# Designing a helical minibinder against RimI

One phenylalanine stands out in this site, a large aromatic residue on a strand just after a pair of prolines. It belongs to our target, the ribosomal protein S18 acetylase RimI from Alkalimonas. The rest of the site combines strands, loops and glutamine-rich helices.

Target sequence: MVILSMLTASALNFHLTLPGLAVRQATEADQEFLLALYAATRQDLQQLQLPPAQAEHLITMQYQAQYSGYRQQYPKACSLIIEYANCGIGRILLDTANTNIRLIDIALLPDHRRQGYARACIRALQDFAVQRNKPVQLSVYQDNIAAHTLYLELGFSPIQSSPPFLSLCWLPTATGGL

Starting binder: KKKKKKKKKKKKIPLLLKVLYNFFLELFKNIIFIDDEEFKKKLLDNNIEELKDFAKFVIKIIEEVKKE

Predicted complex (target, then binder):
Amino acid sequence: MVILSMLTASALNFHLTLPGLAVRQATEADQEFLLALYAATRQDLQQLQLPPAQAEHLITMQYQAQYSGYRQQYPKACSLIIEYANCGIGRILLDTANTNIRLIDIALLPDHRRQGYARACIRALQDFAVQRNKPVQLSVYQDNIAAHTLYLELGFSPIQSSPPFLSLCWLPTATGGL
Amino acid sequence: KKKKKKKKKKKKIPLLLKVLYNFFLELFKNIIFIDDEEFKKKLLDNNIEELKDFAKFVIKIIEEVKKE
Repeated sequence: MVILSMLTASALNFHLTLPGLAVRQATEADQEFLLALYAATRQDLQQLQLPPAQAEHLITMQYQAQYSGYRQQYPKACSLIIEYANCGIGRILLDTANTNIRLIDIALLPDHRRQGYARACIRALQDFAVQRNKPVQLSVYQDNIAAHTLYLELGFSPIQSSPPFLSLCWLPTATGGL
Repeated sequence: KKKKKKKKKKKKIPLLLKVLYNFFLELFKNIIFIDDEEFKKKLLDNNIEELKDFAKFVIKIIEEVKKE
């Protein structure tokens, strides 16, 4: 798993064209960052105005559920920290071991959204997929209009609707064409 | 000028129920796309106690909100 994540990060970095943007293998040392990243996606929980200890416990349990669910469903997944200018700004989680590449999750800290970073990562993933002649599949929460719009712009097509999620697929074109 | 205290506890209960739903989604996010019934059963069996524990935690918070 460690070797696969290192090779995947190296291959994605080859296709990343936005200066200062890179990915690297996540390690156990990144768990505090990943918890903070998860908490940053859950601004809705601040509306509860819970005592700090309760709020921290709630967020930690929710993060642990995400971590556990992904590990149980995708035990071979590659977890990659997205960095800009050598600072962690997000994470991409990929399963590349099967006939399809699965983009399991991509998340950015709020201050780094809508600056083209997610688009650059997905474009690099598409180039990675072309080199391996594998489709890319993902699910997006149906209320996540920004992500859904981005994937459609990048050529993903719907393949299934199972609320609250939409399943999308991107088919690579043949490399080394005629 | 005396401000009306907003009774935010009524708005907290729907948010807490959504939190419980989101916890389920984090554990089982892609189960509906998995075509392997033995794997689905194993996923549920491995996580049912954690789900129960989280539900009990959220229910306690809801009960505290209702007492305020």

The binder has 68 residues and meets the target with two helices and the loop between them. Each round mutates the incumbent, the best design so far. All structures and effects are computed, and none is confirmed by experiment.

## Round 1

The binder's first helix takes Lys29 to Gly and Asn30 to Met, and its second takes Asn46 to Ser and Asn47 to Leu. On the target, Lys29 hydrogen-bonds to Tyr70 and rests on Phe165, Asn30 bonds to Tyr74 and Arg102, and Asn47 bonds to Gln72, which Asn46 grazes.

As a result, much predicted affinity is lost. No reliable pose emerges, perhaps because so many polar partners disappear together.

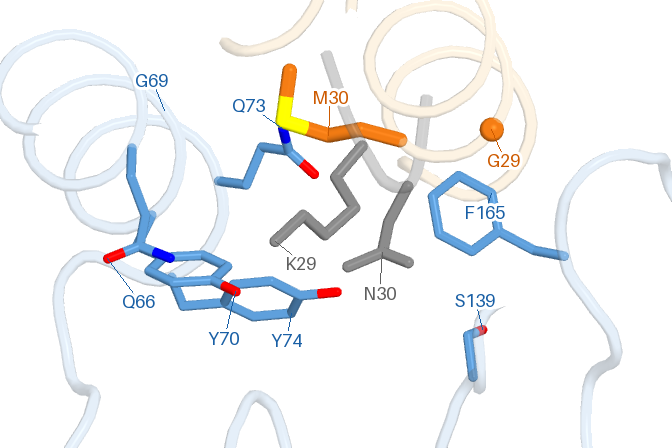
Asn30 to Met and Lys29 to Gly on the earlier pose near Tyr70, Tyr74 and Phe165, with old side chains gray, new ones orange and target residues blue. The close-ups each come from a single predicted structure, whose polar contacts are dashed; the description keeps to bonds found in a majority of the models.

## Round 2

The mutations are Leu25 to Val, Leu27 to Phe, Asn30 to His and Ile61 to Gln. Leu25 lies against target Pro164 and Phe165, Leu27 meets Ala65 and Gln73, and Asn30 bonds to Tyr74 and Arg102. Second-helix Ile61 covers target Leu50 and Gln54.

This variant is predicted to bind less favorably than the incumbent. The pose shifts: Val25 moves to target Tyr141, His30 bonds to Gln66 and Tyr70, and Gln61 finds no steady partner. Lost nonpolar packing may outweigh the new bonds.

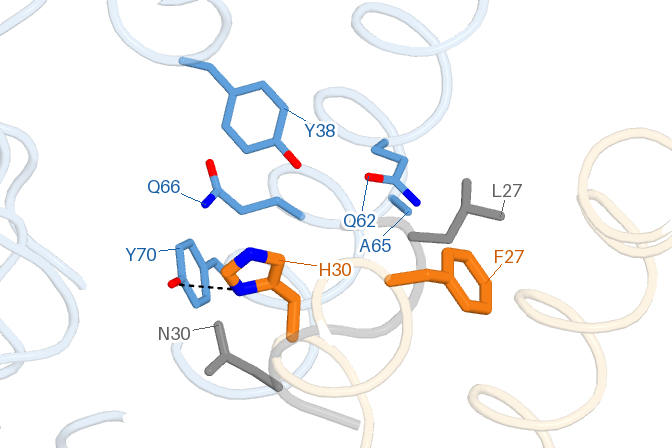
Asn30 to His and Leu27 to Phe near target Ala65, Gln66 and Tyr70, with the old binder on the new pose.

## Round 3

Here we have Val19 to Ile, Glu26 to Asp, Ile31 to Phe and Phe57 to Leu. First-helix Val19 contacts target Leu58 and Gln62, Glu26 bonds to Tyr38, and Ile31 has no steady partner. Second-helix Phe57 covers target His57, Leu58 and Met61.

The combination is predicted to reduce affinity, and its placement is uncertain. The shorter aspartate may fall short of Tyr38, though it is not tested alone.

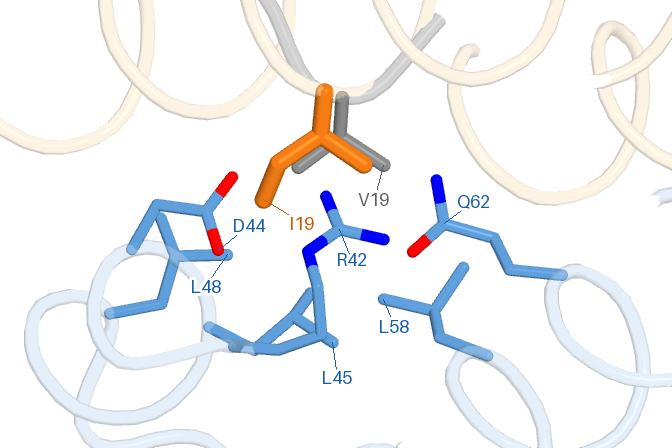
Val19 to Ile among target Asp44, Leu45, Leu58 and Gln62.

## Round 4

The first helix takes Phe23 to Leu and Leu27 to Phe. Both original residues press on target Ala65, and Phe23 also covers Met61 and Gln62.

This binder greatly underperforms the incumbent in predicted binding, with no dependable pose. Moving the ring one turn preserves composition but presumably spoils the fit against the target helix.

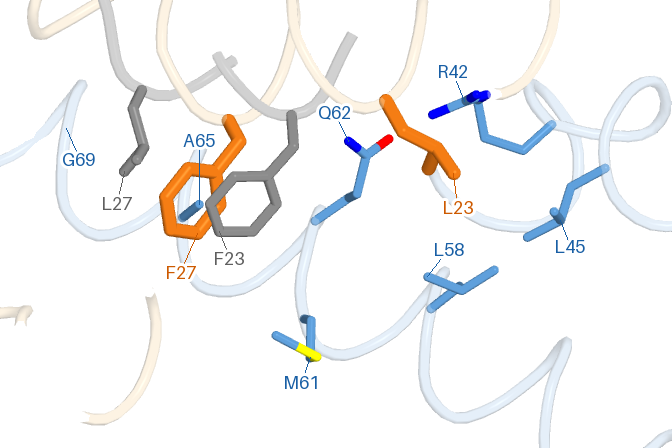
Phe23 to Leu and Leu27 to Phe beside target Met61, Gln62 and Ala65.

## Round 5

The second helix takes Phe39 to Glu and Ile59 to Phe. Phe39 leans on target Gln73, while Ile59 makes no lasting contact.

The short version: much better binding is predicted, and this becomes the incumbent. Neither new residue steadily touches the target, so the effect appears indirect. Binder Val19 leaves target Leu58 and Gln62 for Asp44, Asn22 bonds to Asp44, and Glu26 forms a salt bridge with Arg42. The first helix seems better seated, for reasons the contacts do not reveal.

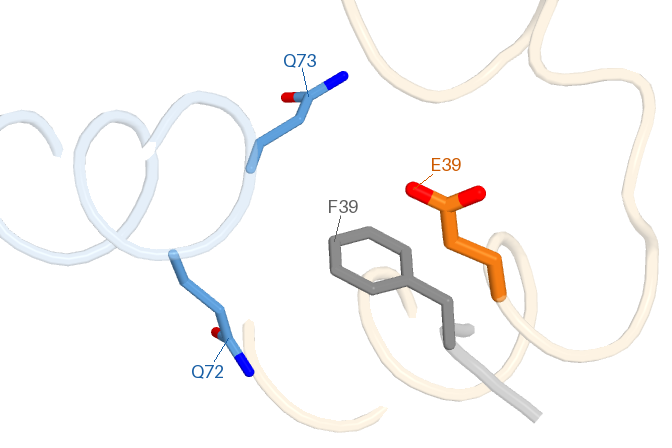
Phe39 to Glu beside target Gln72 and Gln73.

## Round 6

Again in the second helix, we have Asn46 to Ser and Glu50 to Phe. Asn46 now hydrogen-bonds to target Gln72, and Glu50 rests on Ala65.

With these mutations, predicted affinity falls steeply and no trustworthy pose remains. Serine may be too short for Gln72, or the ring may fit poorly among its present neighbors.

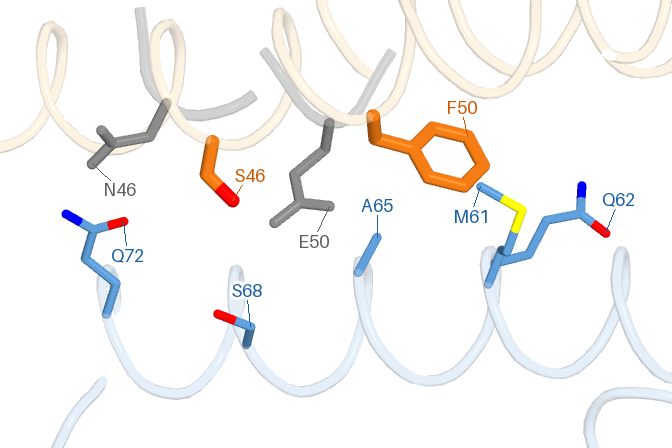
Glu50 to Phe and Asn46 to Ser on the earlier pose, near target Ala65 and Gln72.

## Round 7

Glu50 to Phe, over target Ala65, is now paired with Lys1 to Gly at the binder's free tip.

The variant is predicted to bind far less favorably and again lacks a settled pose. Since Lys1 has no steady target contact, suspicion falls on Phe50 in these surroundings.

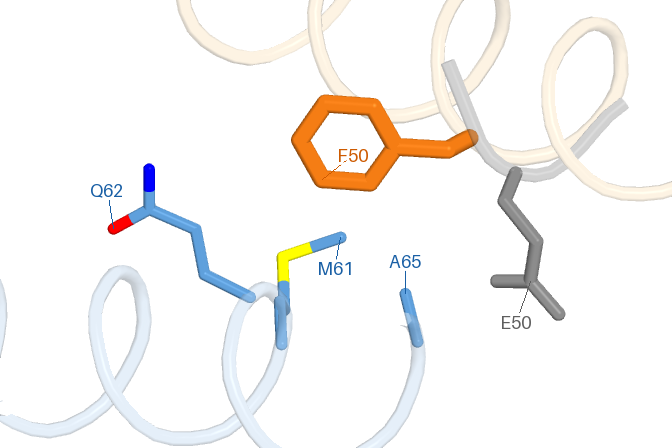
Glu50 to Phe on the earlier pose, near target Met61, Gln62 and Ala65.

## Round 8

Lys29 to Gly and Asn30 to Met return as a pair. In the incumbent, Lys29 lies along target Ser139, Tyr141 and Phe165, with a backbone bond to Ser139. Asn30 touches Tyr74 and makes hydrogen bonds with Gln73 and the Ile104 backbone.

The pair is strongly affinity-reducing in the prediction. Gly29 only brushes target Phe165, and Met30 merely rests on Gln73. Glycine gives up lysine's long packing surface and tends to weaken helices, while methionine cannot replace an amide's bonds.

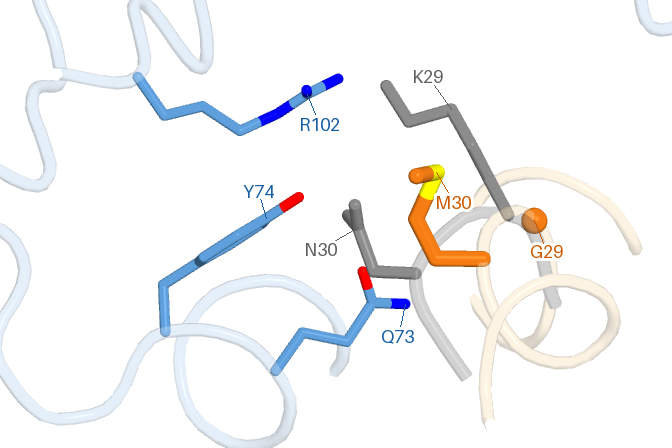
Asn30 to Met and Lys29 to Gly near target Gln73, Tyr74 and Arg102, with the old binder on the new pose.

## Round 9

The mutations are Phe23 to Val, Leu25 to Arg, Glu26 to Ser and Phe33 to Met. On the target, Phe23 covers Gln62 and Ala65, Leu25 meets Tyr141 and Phe165, and Glu26 links Tyr38, Arg42 and Gln66. Loop residue Phe33 nestles against the strands from Gln160 to Ser167.

This binder falls far short of the incumbent in predicted binding. It docks differently, with Met33 at target Gly69 and Tyr70 and Ser26 scarcely engaged. A salt bridge from Arg25 to target Asp143 apparently cannot repay the lost anchors.

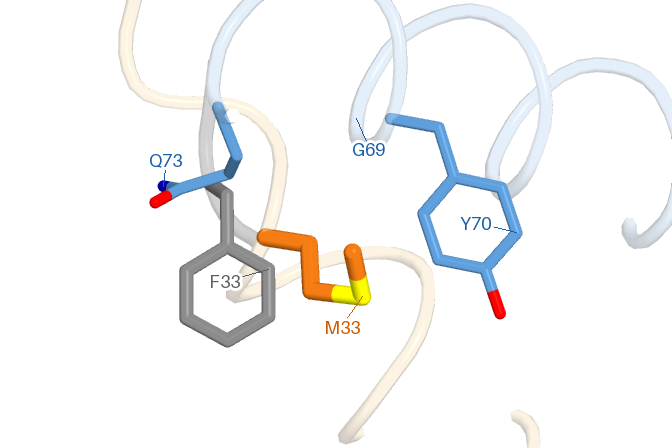
Phe33 to Met near target Gly69, Tyr70 and Gln73, with the old binder on the new pose.

## Round 10

We take Asn30 to Phe and Phe54 to His. Asn30 bonds to target Gln73 and Ile104, while second-helix Phe54 covers Leu58, Met61 and Gln62.

In brief, much worse binding is expected. Phe30 packs against target Tyr70, Tyr74, Ile104 and Ser139, and His54 bonds to Gln62, but binder Glu26 loses its salt bridge. The bulky Phe30 may displace the first helix.

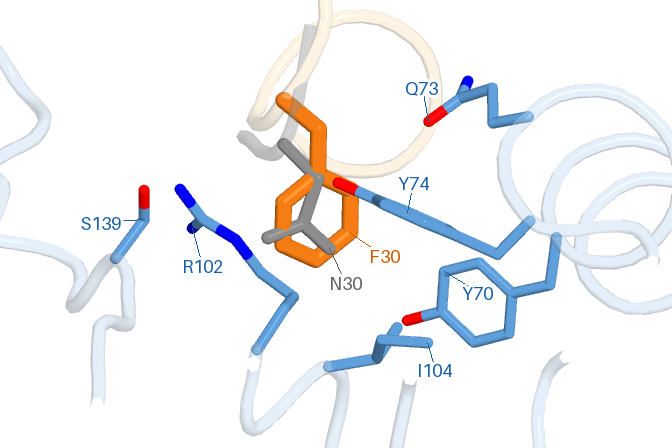
Asn30 to Phe among target Tyr70, Tyr74, Ile104 and Ser139.

## Round 11

This round combines Leu16 to Ile, Lys29 to Trp, Phe33 to Leu and Lys42 to His. First-helix Leu16 touches target Leu48, and second-helix Lys42 skims Gln72. Lys29 and Phe33 both lie against target Phe165.

As a result, computed affinity drops sharply, leaving no credible pose. Reshaping both of these partners of Phe165 is a plausible cause.

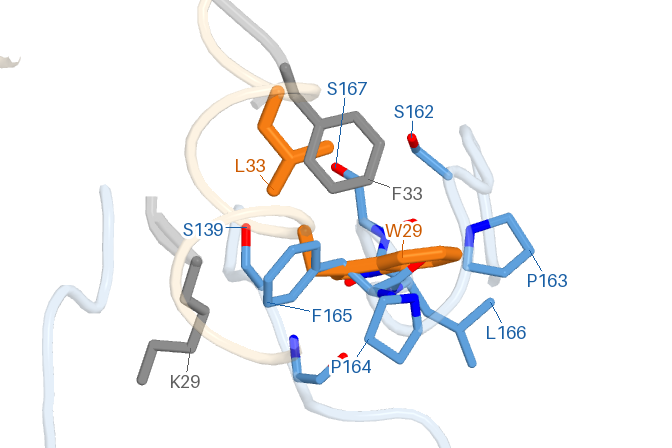
Phe33 to Leu and Lys29 to Trp on the earlier pose, near target Ser139, Ser162 and Phe165.

## Round 12

The mutations are Leu25 to Val and Leu43 to Trp. Leu25 fits against target Tyr141, Pro164 and Phe165, and second-helix Leu43 against Gln72 and Gln73.

The variant is expected to bind much less favorably and cannot be placed with confidence. Valine is shorter and less suited to helices, while tryptophan may crowd the glutamines.

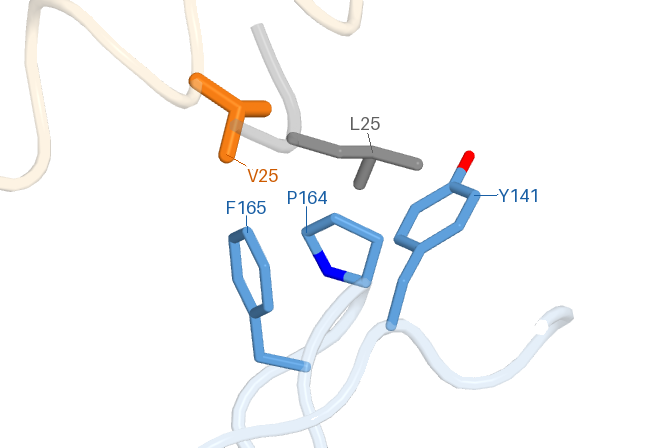
Leu25 to Val beside target Tyr141, Pro164 and Phe165.

## Round 13

Next come Glu26 to Asn, Ile31 to Thr, Glu50 to Asp and Phe57 to Ile. Glu26 engages target Tyr38, Arg42, Gln66 and Tyr141. Ile31 grazes Gln73, Glu50 touches Ala65, and Phe57 covers His57, Leu58 and Met61.

The set is predicted to be strongly affinity-reducing. Asp50 and Ile57 keep the same partners, but Asn26 bonds only to target Tyr141. Lost reach and charge at position 26 are the likeliest explanation.

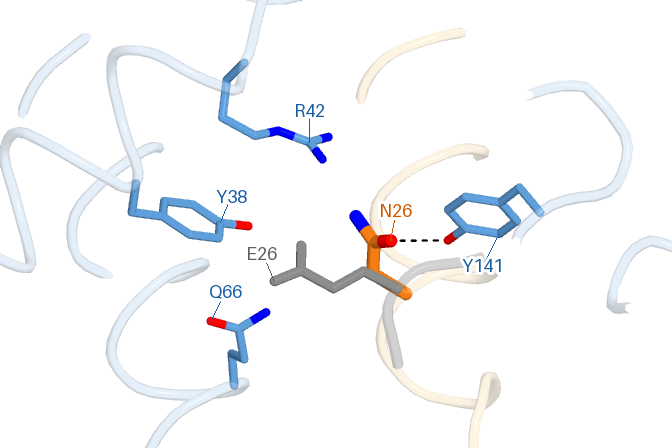
Glu26 to Asn among target Tyr38, Arg42, Gln66 and Tyr141.

## Round 14

The mutations are Ile32 to Val, Leu44 to Thr, Phe57 to Tyr and Glu64 to Gln. Ile32, ending the first helix, touches target Phe165, and Phe57 covers His57, Leu58 and Met61. Second-helix Leu44 and Glu64 lack steady partners.

This binder outperforms the incumbent in predicted binding and replaces it. Val32 retains target Phe165, Tyr57 retains His57 and Leu58, and Gln64 gains a hydrogen bond to Gln54. That bond may help, although no single mutation can take the credit.

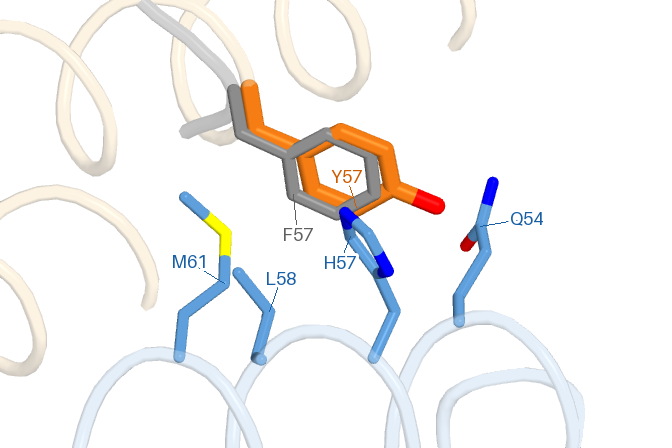
Phe57 to Tyr beside target Gln54, His57, Leu58 and Met61.

## Round 15

We take Phe33 to Leu and Gln64 to Asn. Phe33 sits against the target strands around Phe165, and Gln64 bonds to target Gln54.

The short version: far worse binding is predicted. The pose changes, Asn64 loses its partner, and Leu33 moves to target Gly69, Tyr70 and Gln73, much as Met33 does in round 9. The strand site seems to need a broad, flat ring.

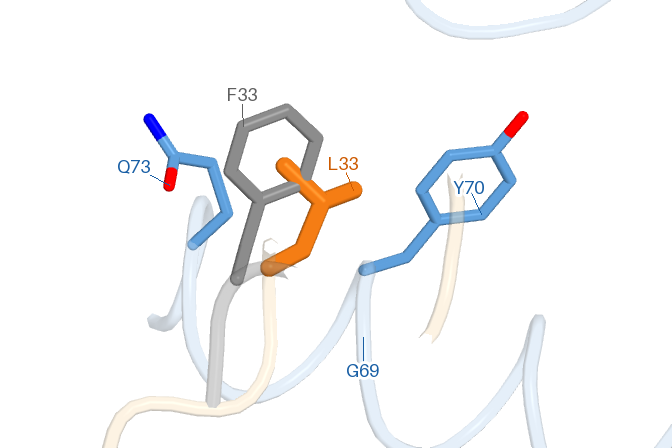
Phe33 to Leu near target Gly69, Tyr70 and Gln73, with the old binder on the new pose.

## Round 16

The pair is Val32 to Ala and Leu43 to Lys. Val32 touches target Phe165, and Leu43 spans Gln72 and Gln73.

With this pair, predicted affinity is lost. Ala32 still reaches target Phe165, but Lys43 keeps only Gln73, and binder Lys29 and Asn46 lose hydrogen bonds. Leucine's branched shape may help hold the neighborhood together.

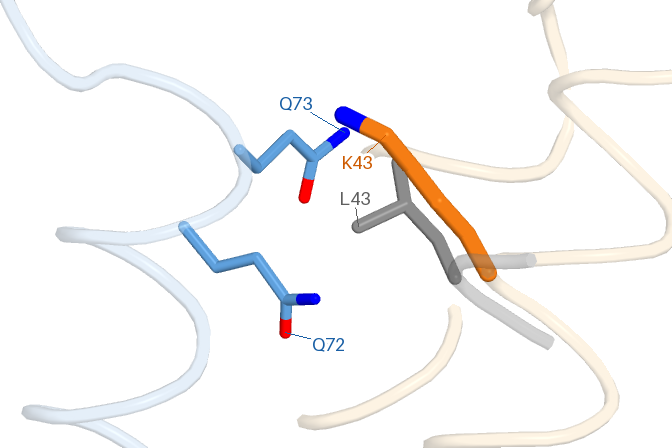
Leu43 to Lys beside target Gln72 and Gln73.

## Round 17

One turn apart in the second helix, we have Glu50 to Phe and Phe54 to Ser. Glu50 touches target Ala65, and Phe54 covers Leu58, Met61 and Gln62.

This variant is predicted to bind more favorably and becomes the incumbent. Phe50 rests on target Ala65, Ser54 bonds to Gln62, and binder Val58 now reaches Leu58. Serine plausibly frees room that Phe50 lacks in rounds 6 and 7, although the round 14 mutations may also matter.

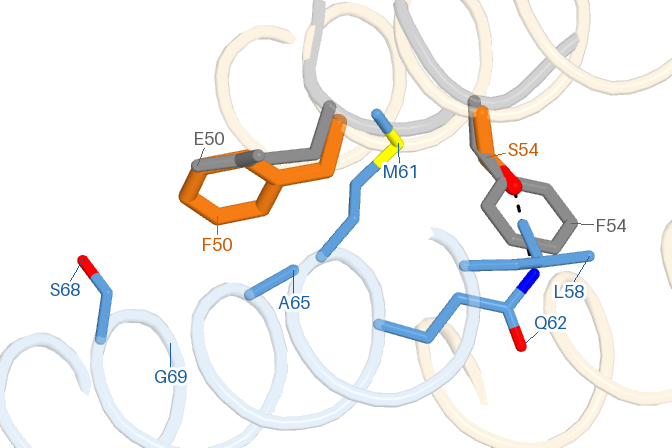
Phe54 to Ser and Glu50 to Phe along target Leu58, Gln62 and Ala65.

## Round 18

The mutations are Ile34 to Val and Val58 to Ile. Loop residue Ile34 brushes target Gln73, and Val58 touches Leu58.

The pair is roughly affinity-neutral in the prediction, so the incumbent stays. Both positions keep their partners, suggesting tolerance for a methyl group more or less.

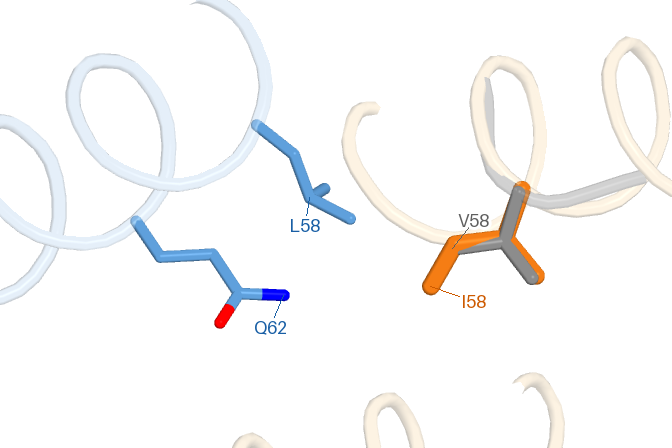
Val58 to Ile beside target Leu58 and Gln62.

## What the target asks of a binder

The best design comes from round 17 and also carries the mutations of rounds 5 and 14. Its interface is confidently modelled, and its predicted binding is far better than the starting binder's.

Final binder: KKKKKKKKKKKKIPLLLKVLYNFFLELFKNIVFIDDEEEKKKLTDNNIEFLKDSAKYVFKIIEQVKKE

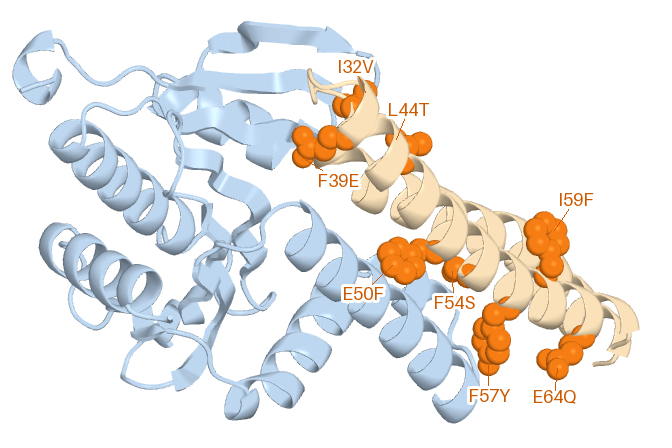
The final complex, with the target pale blue, the binder pale orange and side chains that differ from the start as orange spheres.

The predictions favor surrounding target Phe165 with binder Leu25, Phe28, Val32, the long chain of Lys29 and, especially, the ring of Phe33. They favor a long, acidic Glu26 for target Tyr38, Arg42 and Gln66, and a compact, polar Asn30 near Gln73 and Tyr74.

Along the target's helices, they favor binder Phe23 over Gln62 and Ala65, Leu43 against Gln72 and Gln73, and an aromatic residue at 57 over His57 and Leu58. Binder Asn22, Asn46, Ser54 and Gln64 supply hydrogen bonds to target Asp44, Gln72, Gln62 and Gln54, respectively.

Since mutations arrive in groups, these preferences remain inferences. The predictions argue against shortening position 26, enlarging position 30, removing the rings at 23 or 33, and placing phenylalanine at 50 while another remains at 54.